# Mutating a minibinder against a phage portal protein

The target is a phage portal protein from an Oscillospiraceae bacterium.

Target sequence: MKLGITEVKLFYSNWAVRELTELCGGLQNIGRLFNNENGESLDTTTVYMNVIKLVRILANANIIKENSEIALGMREGEKKELIDEETMSNILDMSKASDYLLECLDVMGLASKFEVPDGVKLESADIDLEEIEAEKNP

Starting binder: GRLKLIYRRYELESEDPMAFFIGNRTLLEEKIFVADEIDELKREAREILSEYNADILYRFAFAGDAVQAYAFKGKEAYLFILKED

Predicted complex (target, then binder):
């Protein structure tokens, strides 16, 4: 995840799972950060703050991982301070909130791979793929 | 038990998917499907996605084995709520 000229790495550790459990009741309830059970919207401040909290948890999980590796002699360098919520709120570009959310879900293994109905659109768009499949048949 | 798919289509105030989540949206259409098997409901959702040439961008789990999925195309959003009836 890029924050201007700085790159922030995300990591889904057991520490992150515990923080998410405290935030929303764990992975099975993460949807409540962004929408309610009836599909009704949450207020704007809540939604944006939850994106910030999610990014912060995953970013700090990576910092904790790297600091632990340094302590064990497995990684060179200096330990880094964790990022607090105020600092994360100040550095995240909220015009990219949807991209941040998608990247966080991808790191957690929750990014959607719900396929578009294949027969109509993918085949029409994948003329080259049909040609490739035909070439693979012995 | 029986399963339910709630489908809603929205007009968004912008092309940013966050417009959907923060409530900058207007409901255009709603349909409810009920079936004994999840595959029938998935087929309904796929037909709708094909009609609007939209792809799912996010999928969230909710308690009770419920799932919400969100697709976007231009200034439109397509919400699917899948749960037990």

All structures and outcomes here are computed predictions, with no experimental measurement behind them.

## Round 1: R8E

R8E, in the binder's first strand, is predicted to be strongly damaging. R8 hydrogen-bonds to the backbone of target N38, whereas E8 finds no stable partner. The pose shifts, and binder R25 and Y58 lose their hydrogen bonds to the target backbone. Glutamate cannot donate to a backbone carbonyl as arginine can, which may explain the cost. The starting binder remains the parent.

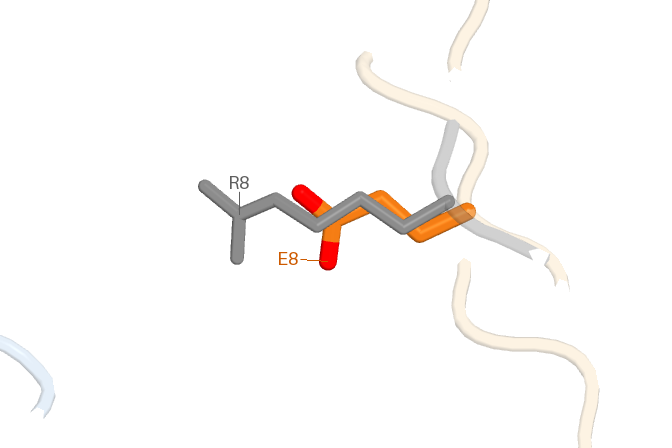
R8E, with the old side chain gray and the new one orange; target residues, blue in the close-ups, are too distant to appear here. Here and below, any dashes link polar atoms that lie close in one sampled model; a bond that most other predictions lack is treated as absent in the text.

## Round 2: I22L+K42L

Together, I22L in helix 1 and K42L in helix 2 are predicted to be very harmful. I22 rests against target T44, V47 and Y48. In the shifted pose, L22 keeps Y48 but otherwise meets target A97, S98 and L101. L42 reaches target L129, where K42 had no lasting contact. Binder P17 and M18 each lose packing, so helix 1 seems to be reseated, but neither mutation can be blamed alone. Both are dropped.

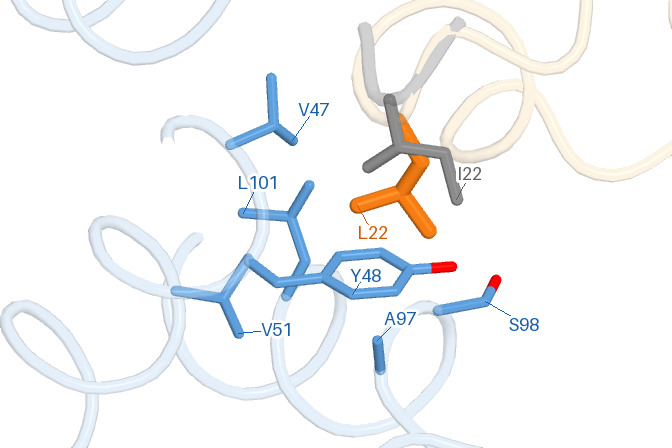
I22L with target V47, Y48, V51, A97, S98 and L101.

## Round 3: D55K

The loop mutation D55K is predicted to be tolerated, with no real gain. D55 has no consistent target contact, and K55 only grazes target E115 and V116. The pose moves, but the lysine forms no salt bridge with the nearby glutamate. The parent keeps D55.

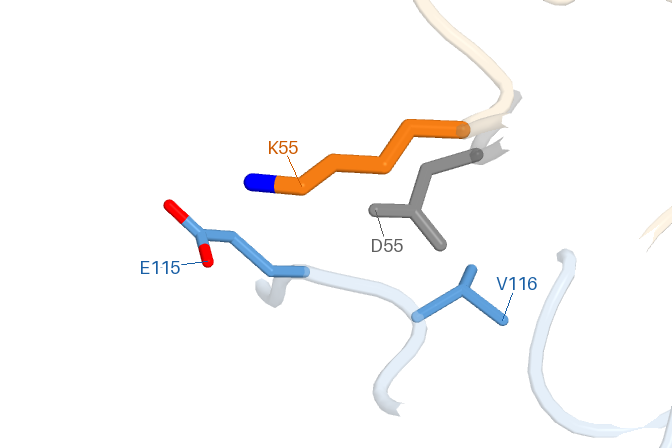
D55K beside target E115 and V116.

## Round 4: F62L

In strand 3, F62L is predicted to be harmful. The F62 ring lies across target G31, R32, N35, N36 and E37. L62 instead sits against target Q28 and makes backbone hydrogen bonds with Q28 and N29. As the pose shifts, binder Y58 loses target L101 and L105. Leucine probably cannot replace the broad, flat face of the ring, and F62 stays.

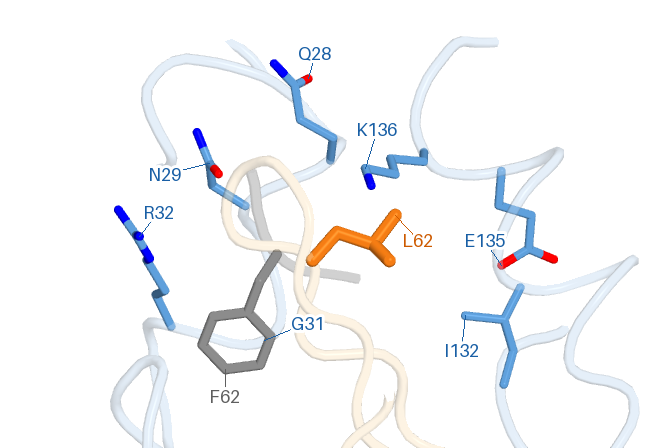
F62L with target Q28, N29, G31, R32, I132, E135 and K136.

## Round 5: I22L+F62H

The pair I22L+F62H is predicted to be damaging. H62 retains target G31 and R32 and hydrogen-bonds to the G31 backbone, but gives up the stretch from N35 to E37. L22 trades target T44 and V47 for A97 and S98, while binder M18 slides toward target L101, L102 and L105. Either the smaller ring or the displaced helix could be responsible. The parent is unchanged.

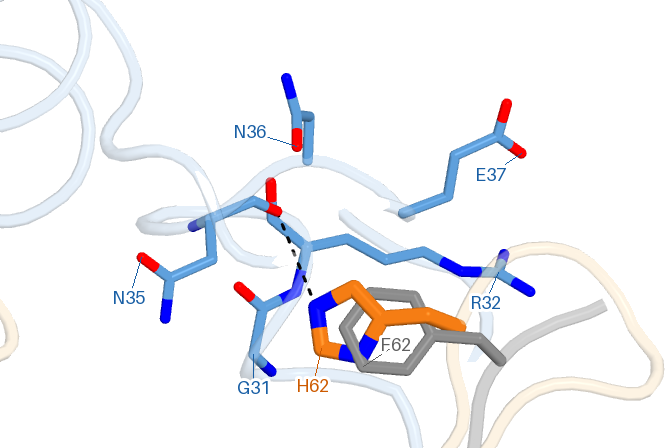
F62H with target G31, R32, N35, N36 and E37.

## Round 6: A63K

Prediction marks A63K, in the loop after strand 3, as harmful. Both residues lightly brush target Q28, N29 and R32, and the lysine also approaches E135. The pose shifts and binder A61 loses its packing with target Q28. A long, positive side chain may fit poorly in this turn beside a target arginine. It is not kept.

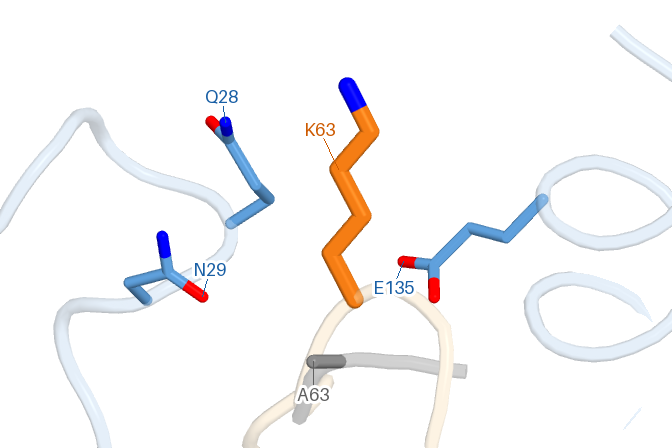
A63K near target Q28, N29 and E135.

## Round 7: L57V+F60L

L57V+F60L, both in strand 3, is predicted to be advantageous. L57 leans on target L102, while V57 only skims L102 and A111. L60 keeps the contacts of F60 with target G31 and L105 but lets go of F34.

The gains appear nearby. Binder A61 forms a backbone hydrogen bond with target G31, the F62 backbone bonds to target R32, and binder D65 makes a salt bridge with that same arginine. Smaller side chains may let the strand settle closer, though the credit cannot be divided between them. This double mutant becomes the parent.

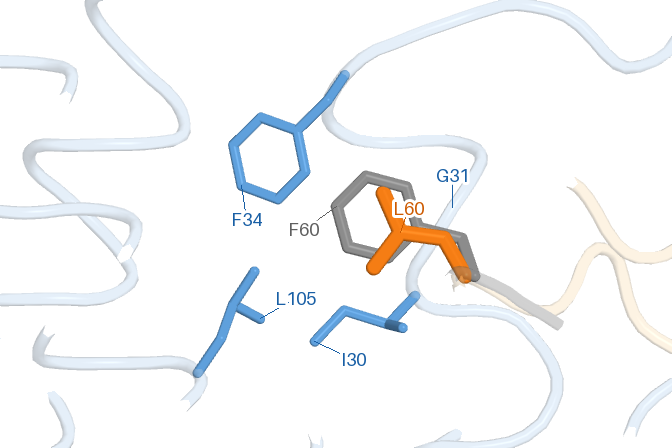
F60L with target I30, G31, F34 and L105.

## Round 8: K83R

K83R, in strand 5, is predicted to be harmless but no improvement. K83 hardly reaches target N38, whereas R83 hydrogen-bonds to it, and binder R59 gains a salt bridge with target D128. Exposed polar contacts compete with water, which may be why these add so little. The parent retains K83.

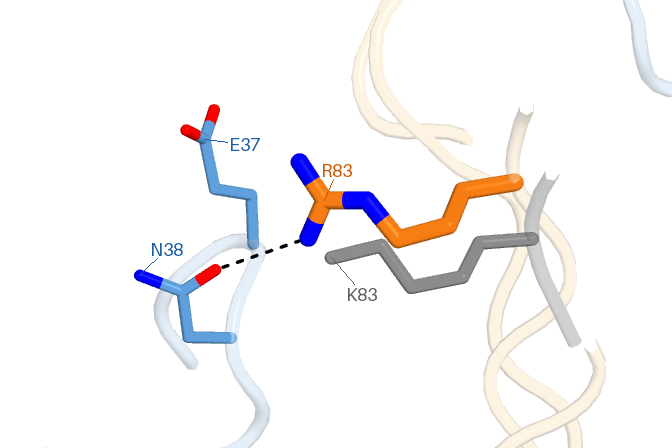
K83R next to target E37 and N38.

## Round 9: A63G

Removing a methyl group with A63G is predicted to be helpful. In the current parent, A63 makes a backbone hydrogen bond with target Q28 and rests against N29. G63 keeps the Q28 bond and also bonds to N29 through its backbone, while the salt bridge from binder R59 to target D128 appears again. Glycine's conformational freedom plausibly lets the turn fit the target more closely. A63G joins L57V+F60L in the parent.

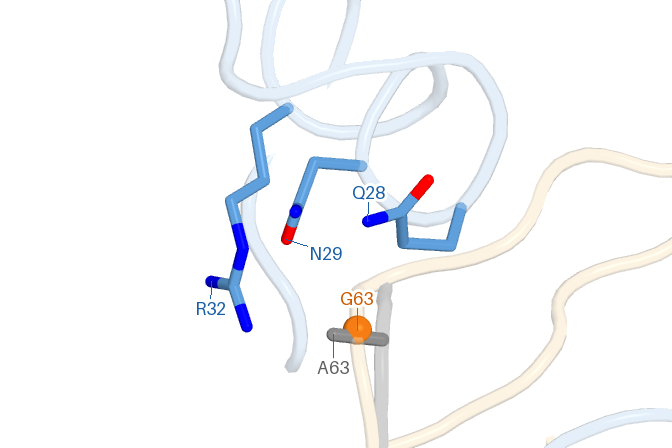
A63G with target Q28, N29 and R32.

## Round 10: I56F

I56F, in the loop before strand 3, is predicted to be damaging. I56 makes only glancing contact with target S112, and F56 adds an equally faint one with F114. Binder R59 loses both its packing and its salt bridge with target D128. The ring may disturb its neighbours without finding a pocket of its own, so I56 stays.

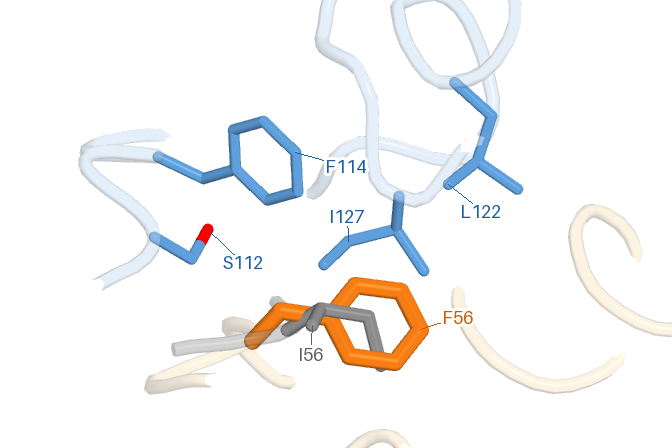
I56F with target S112, F114, L122 and I127.

## Round 11: D16Y+A66V

The combination D16Y+A66V is predicted to be severely harmful. D16, just before helix 1, hydrogen-bonds to target S98, while Y16 holds no contact. In strand 4, A66 and V66 both just skirt target E37. Binder M18 gains a backbone bond to target S98, but binder R59 loses its backbone pairing with target L110. The loss of D16's bond is a plausible cause, although neither mutation is tested alone. Neither is carried forward.

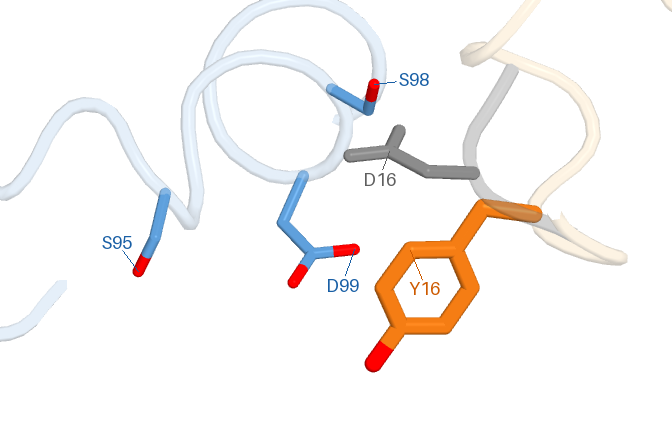
D16Y with target S95, S98 and D99.

## Round 12: I22L

On its own, I22L is predicted to be tolerated, leaving the design about level. L22 covers target T44, V47 and Y48 just as I22 does, although binder M18 loses Y48. This hydrophobic patch apparently accepts either isomer. That casts suspicion on the accompanying mutations in rounds 2 and 5, but those rounds used a different parent. I22 is retained.

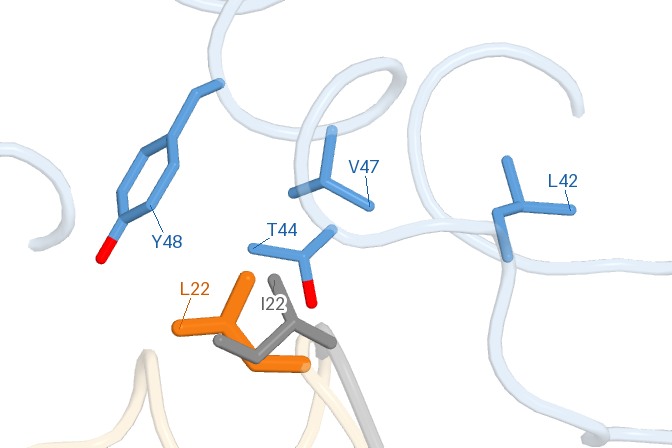
I22L with target L42, T44, V47 and Y48.

## Round 13: G63E

A harmful effect is predicted for G63E. The glutamate makes a salt bridge with target R32, lies against N29 and keeps the backbone bond to N29. However, glycine's backbone bond with target Q28 disappears, as does the bond from the binder F62 backbone to R32. With lysine and glutamate both faring poorly here, backbone fit seems to matter more than charge. G63 stays in the parent.

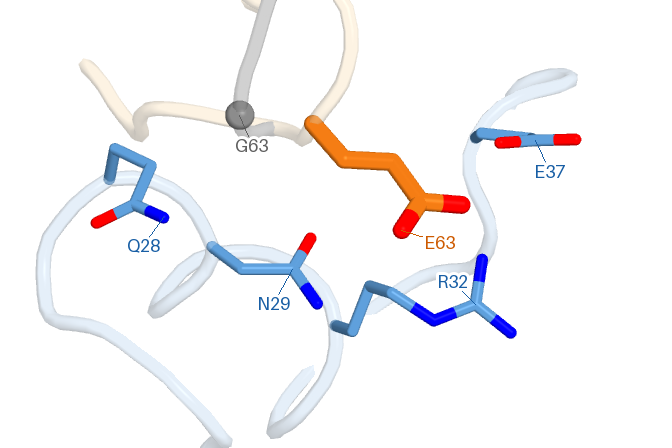
G63E with target Q28, N29, R32 and E37.

## Round 14: R46D+F62W

R46D+F62W is predicted to be highly damaging. In helix 2, R46 lies against target I132 and hydrogen-bonds to its backbone, whereas D46 bonds to target S124 instead. W62 keeps target G31, R32 and N35 and gains a backbone bond with Q28, but loses N36, E37 and the backbone bond to R32. Two contact sites change at once, so their costs cannot be separated. Both mutations are discarded.

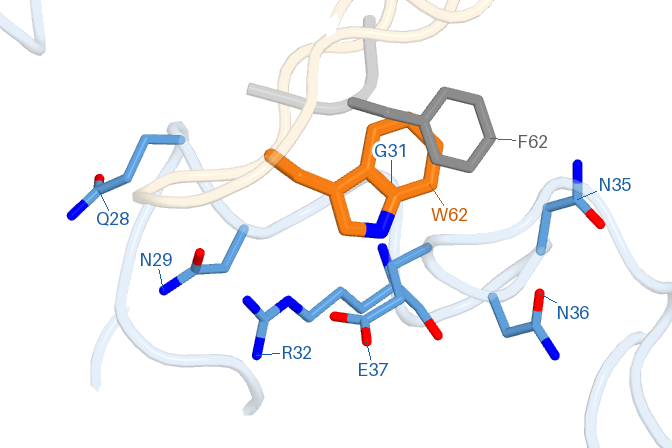
F62W with target Q28, N29, G31, R32, N35, N36 and E37.

## Round 15: A61P

Proline in strand 3, A61P, is predicted to be harmless, without a net benefit. P61 preserves alanine's contact with target Q28 and backbone bond with G31, and adds packing against I30. Since proline has no amide hydrogen, that bond presumably uses its carbonyl. Binder G63 loses its bond to target N29 and binder R59 loses target D128, perhaps offsetting the gain. The parent keeps A61.

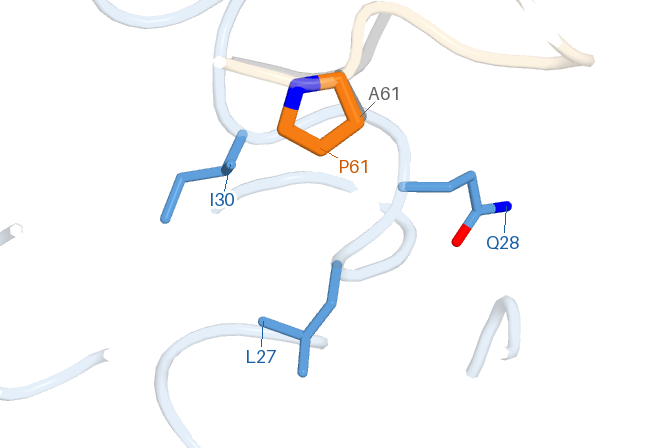
A61P with target L27, Q28 and I30.

## Round 16: L49A

Shortening a helix 2 side chain with L49A is predicted to be harmful. L49 has no persistent target contact, while A49 meets target L122. Binder F21, I56 and Y58 also gain packing, and R59 loses its salt bridge. These contacts do not readily explain the result; the leucine may support the binder's own fold. It stays.

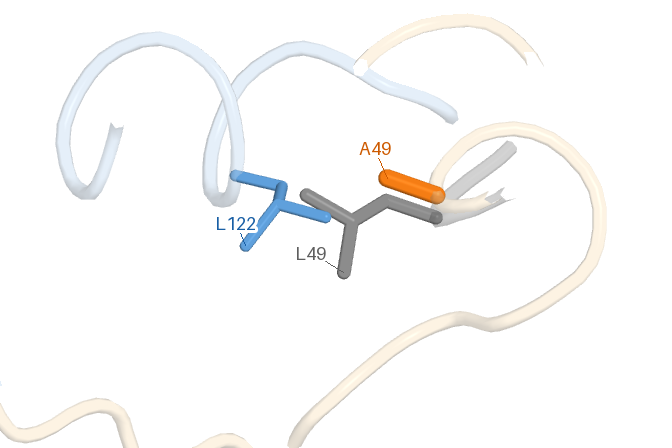
L49A beside target L122.

## Round 17: E47D+L60K

For E47D+L60K, the prediction is strongly damaging. Position 47, in helix 2, stays clear of the target with either residue. L60 nestles against target G31 and L105, but K60 loses both and only brushes L110. The pose shifts, breaking the backbone pairing of binder V57 with target S112 and the contact of binder Y58 with target L102. Placing a charge in a hydrophobic site is the likelier cause, though it is not isolated. The parent stands.

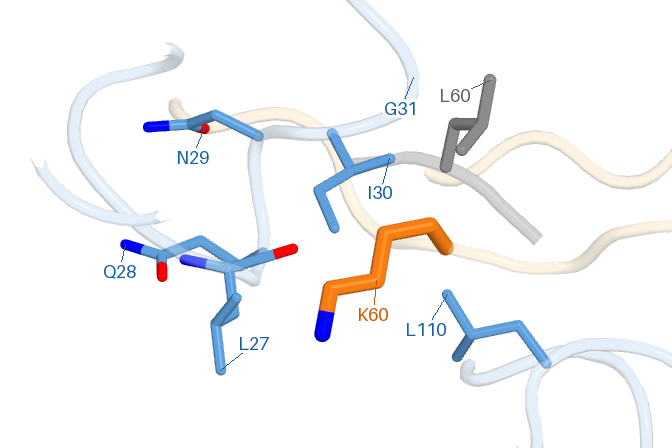
L60K with target L27, Q28, N29, I30, G31 and L110.

## Round 18: A66D

A66D, in strand 4, is predicted to be harmful. A66 is only in faint contact with target E37, and D66 brings a negative charge close to that glutamate. The pose shifts and binder I22 loses target Y48. Repulsion is a reasonable explanation, especially with binder D65 already near E37. The mutation is dropped.

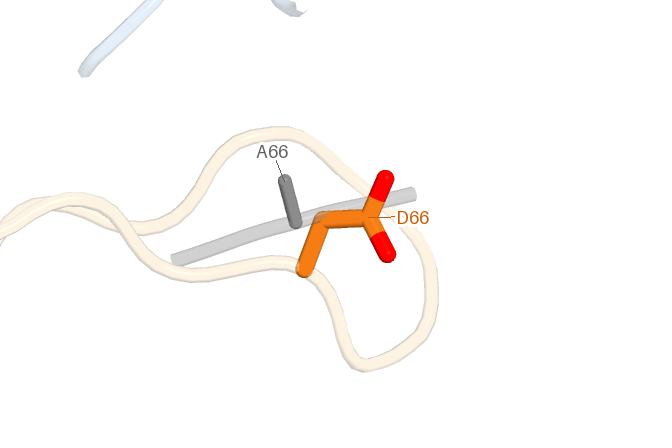
A66D, with no target residue near enough to be drawn.

## The resulting design

The best design carries L57V+F60L+A63G. Its predicted binding is far better than that of the starting binder, and its interface is modelled with confidence.

Final binder: GRLKLIYRRYELESEDPMAFFIGNRTLLEEKIFVADEIDELKREAREILSEYNADIVYRLAFGGDAVQAYAFKGKEAYLFILKED

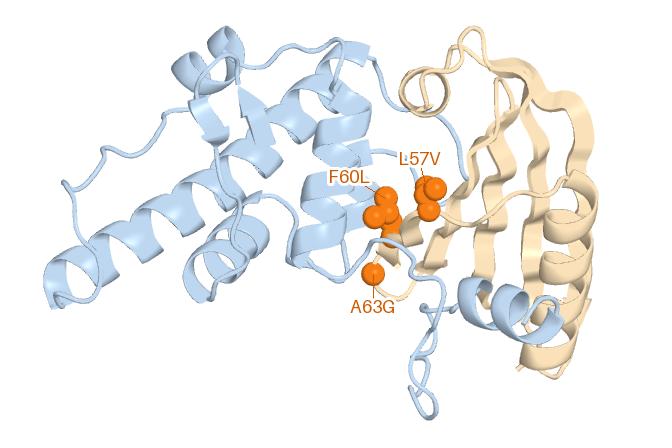
The whole complex, with the target pale blue, the binder pale orange and the side chains that differ from the start shown as orange spheres.

## What this target wants from a binder

The predictions favor a binder whose third strand and adjoining turn lie close to the target. Binder V57, R59, A61 and G63 pair backbone to backbone with target S112, L110, G31 and Q28, respectively. Moderate hydrophobic side chains suit positions 57 and 60, where valine and leucine help as a pair, and Y58 covers target L102 and L105. Phenylalanine is the best residue tried at 62, spanning target G31, R32 and N35 to E37. Glycine is preferred at 63.

Helix 1 supplies hydrophobic contacts through binder M18, F21 and I22, against target F34, T44, V47, Y48 and A97. Either isoleucine or leucine serves at 22. Binder I38, V67, A69, F80 and L82 meet target I127 and L129, although these positions go untested.

Around these patches, the models favor keeping the hydrogen-bond donor R8 toward the backbone of target N38. Binder D16 with target S98, and binder R46 with target I132, also look worth preserving, on the weaker evidence of double mutants. Binder D65 pairs with target R32, and binder Q68 bonds to target N35, N36 and E37.

The predictions disfavor acids at binder positions 8 and 66, long charged side chains at 63, phenylalanine at 56, alanine at 49 and probably lysine at 60. Adding polar contacts at the rim offers little, and a new salt bridge is a poor trade if it comes at the expense of backbone fit.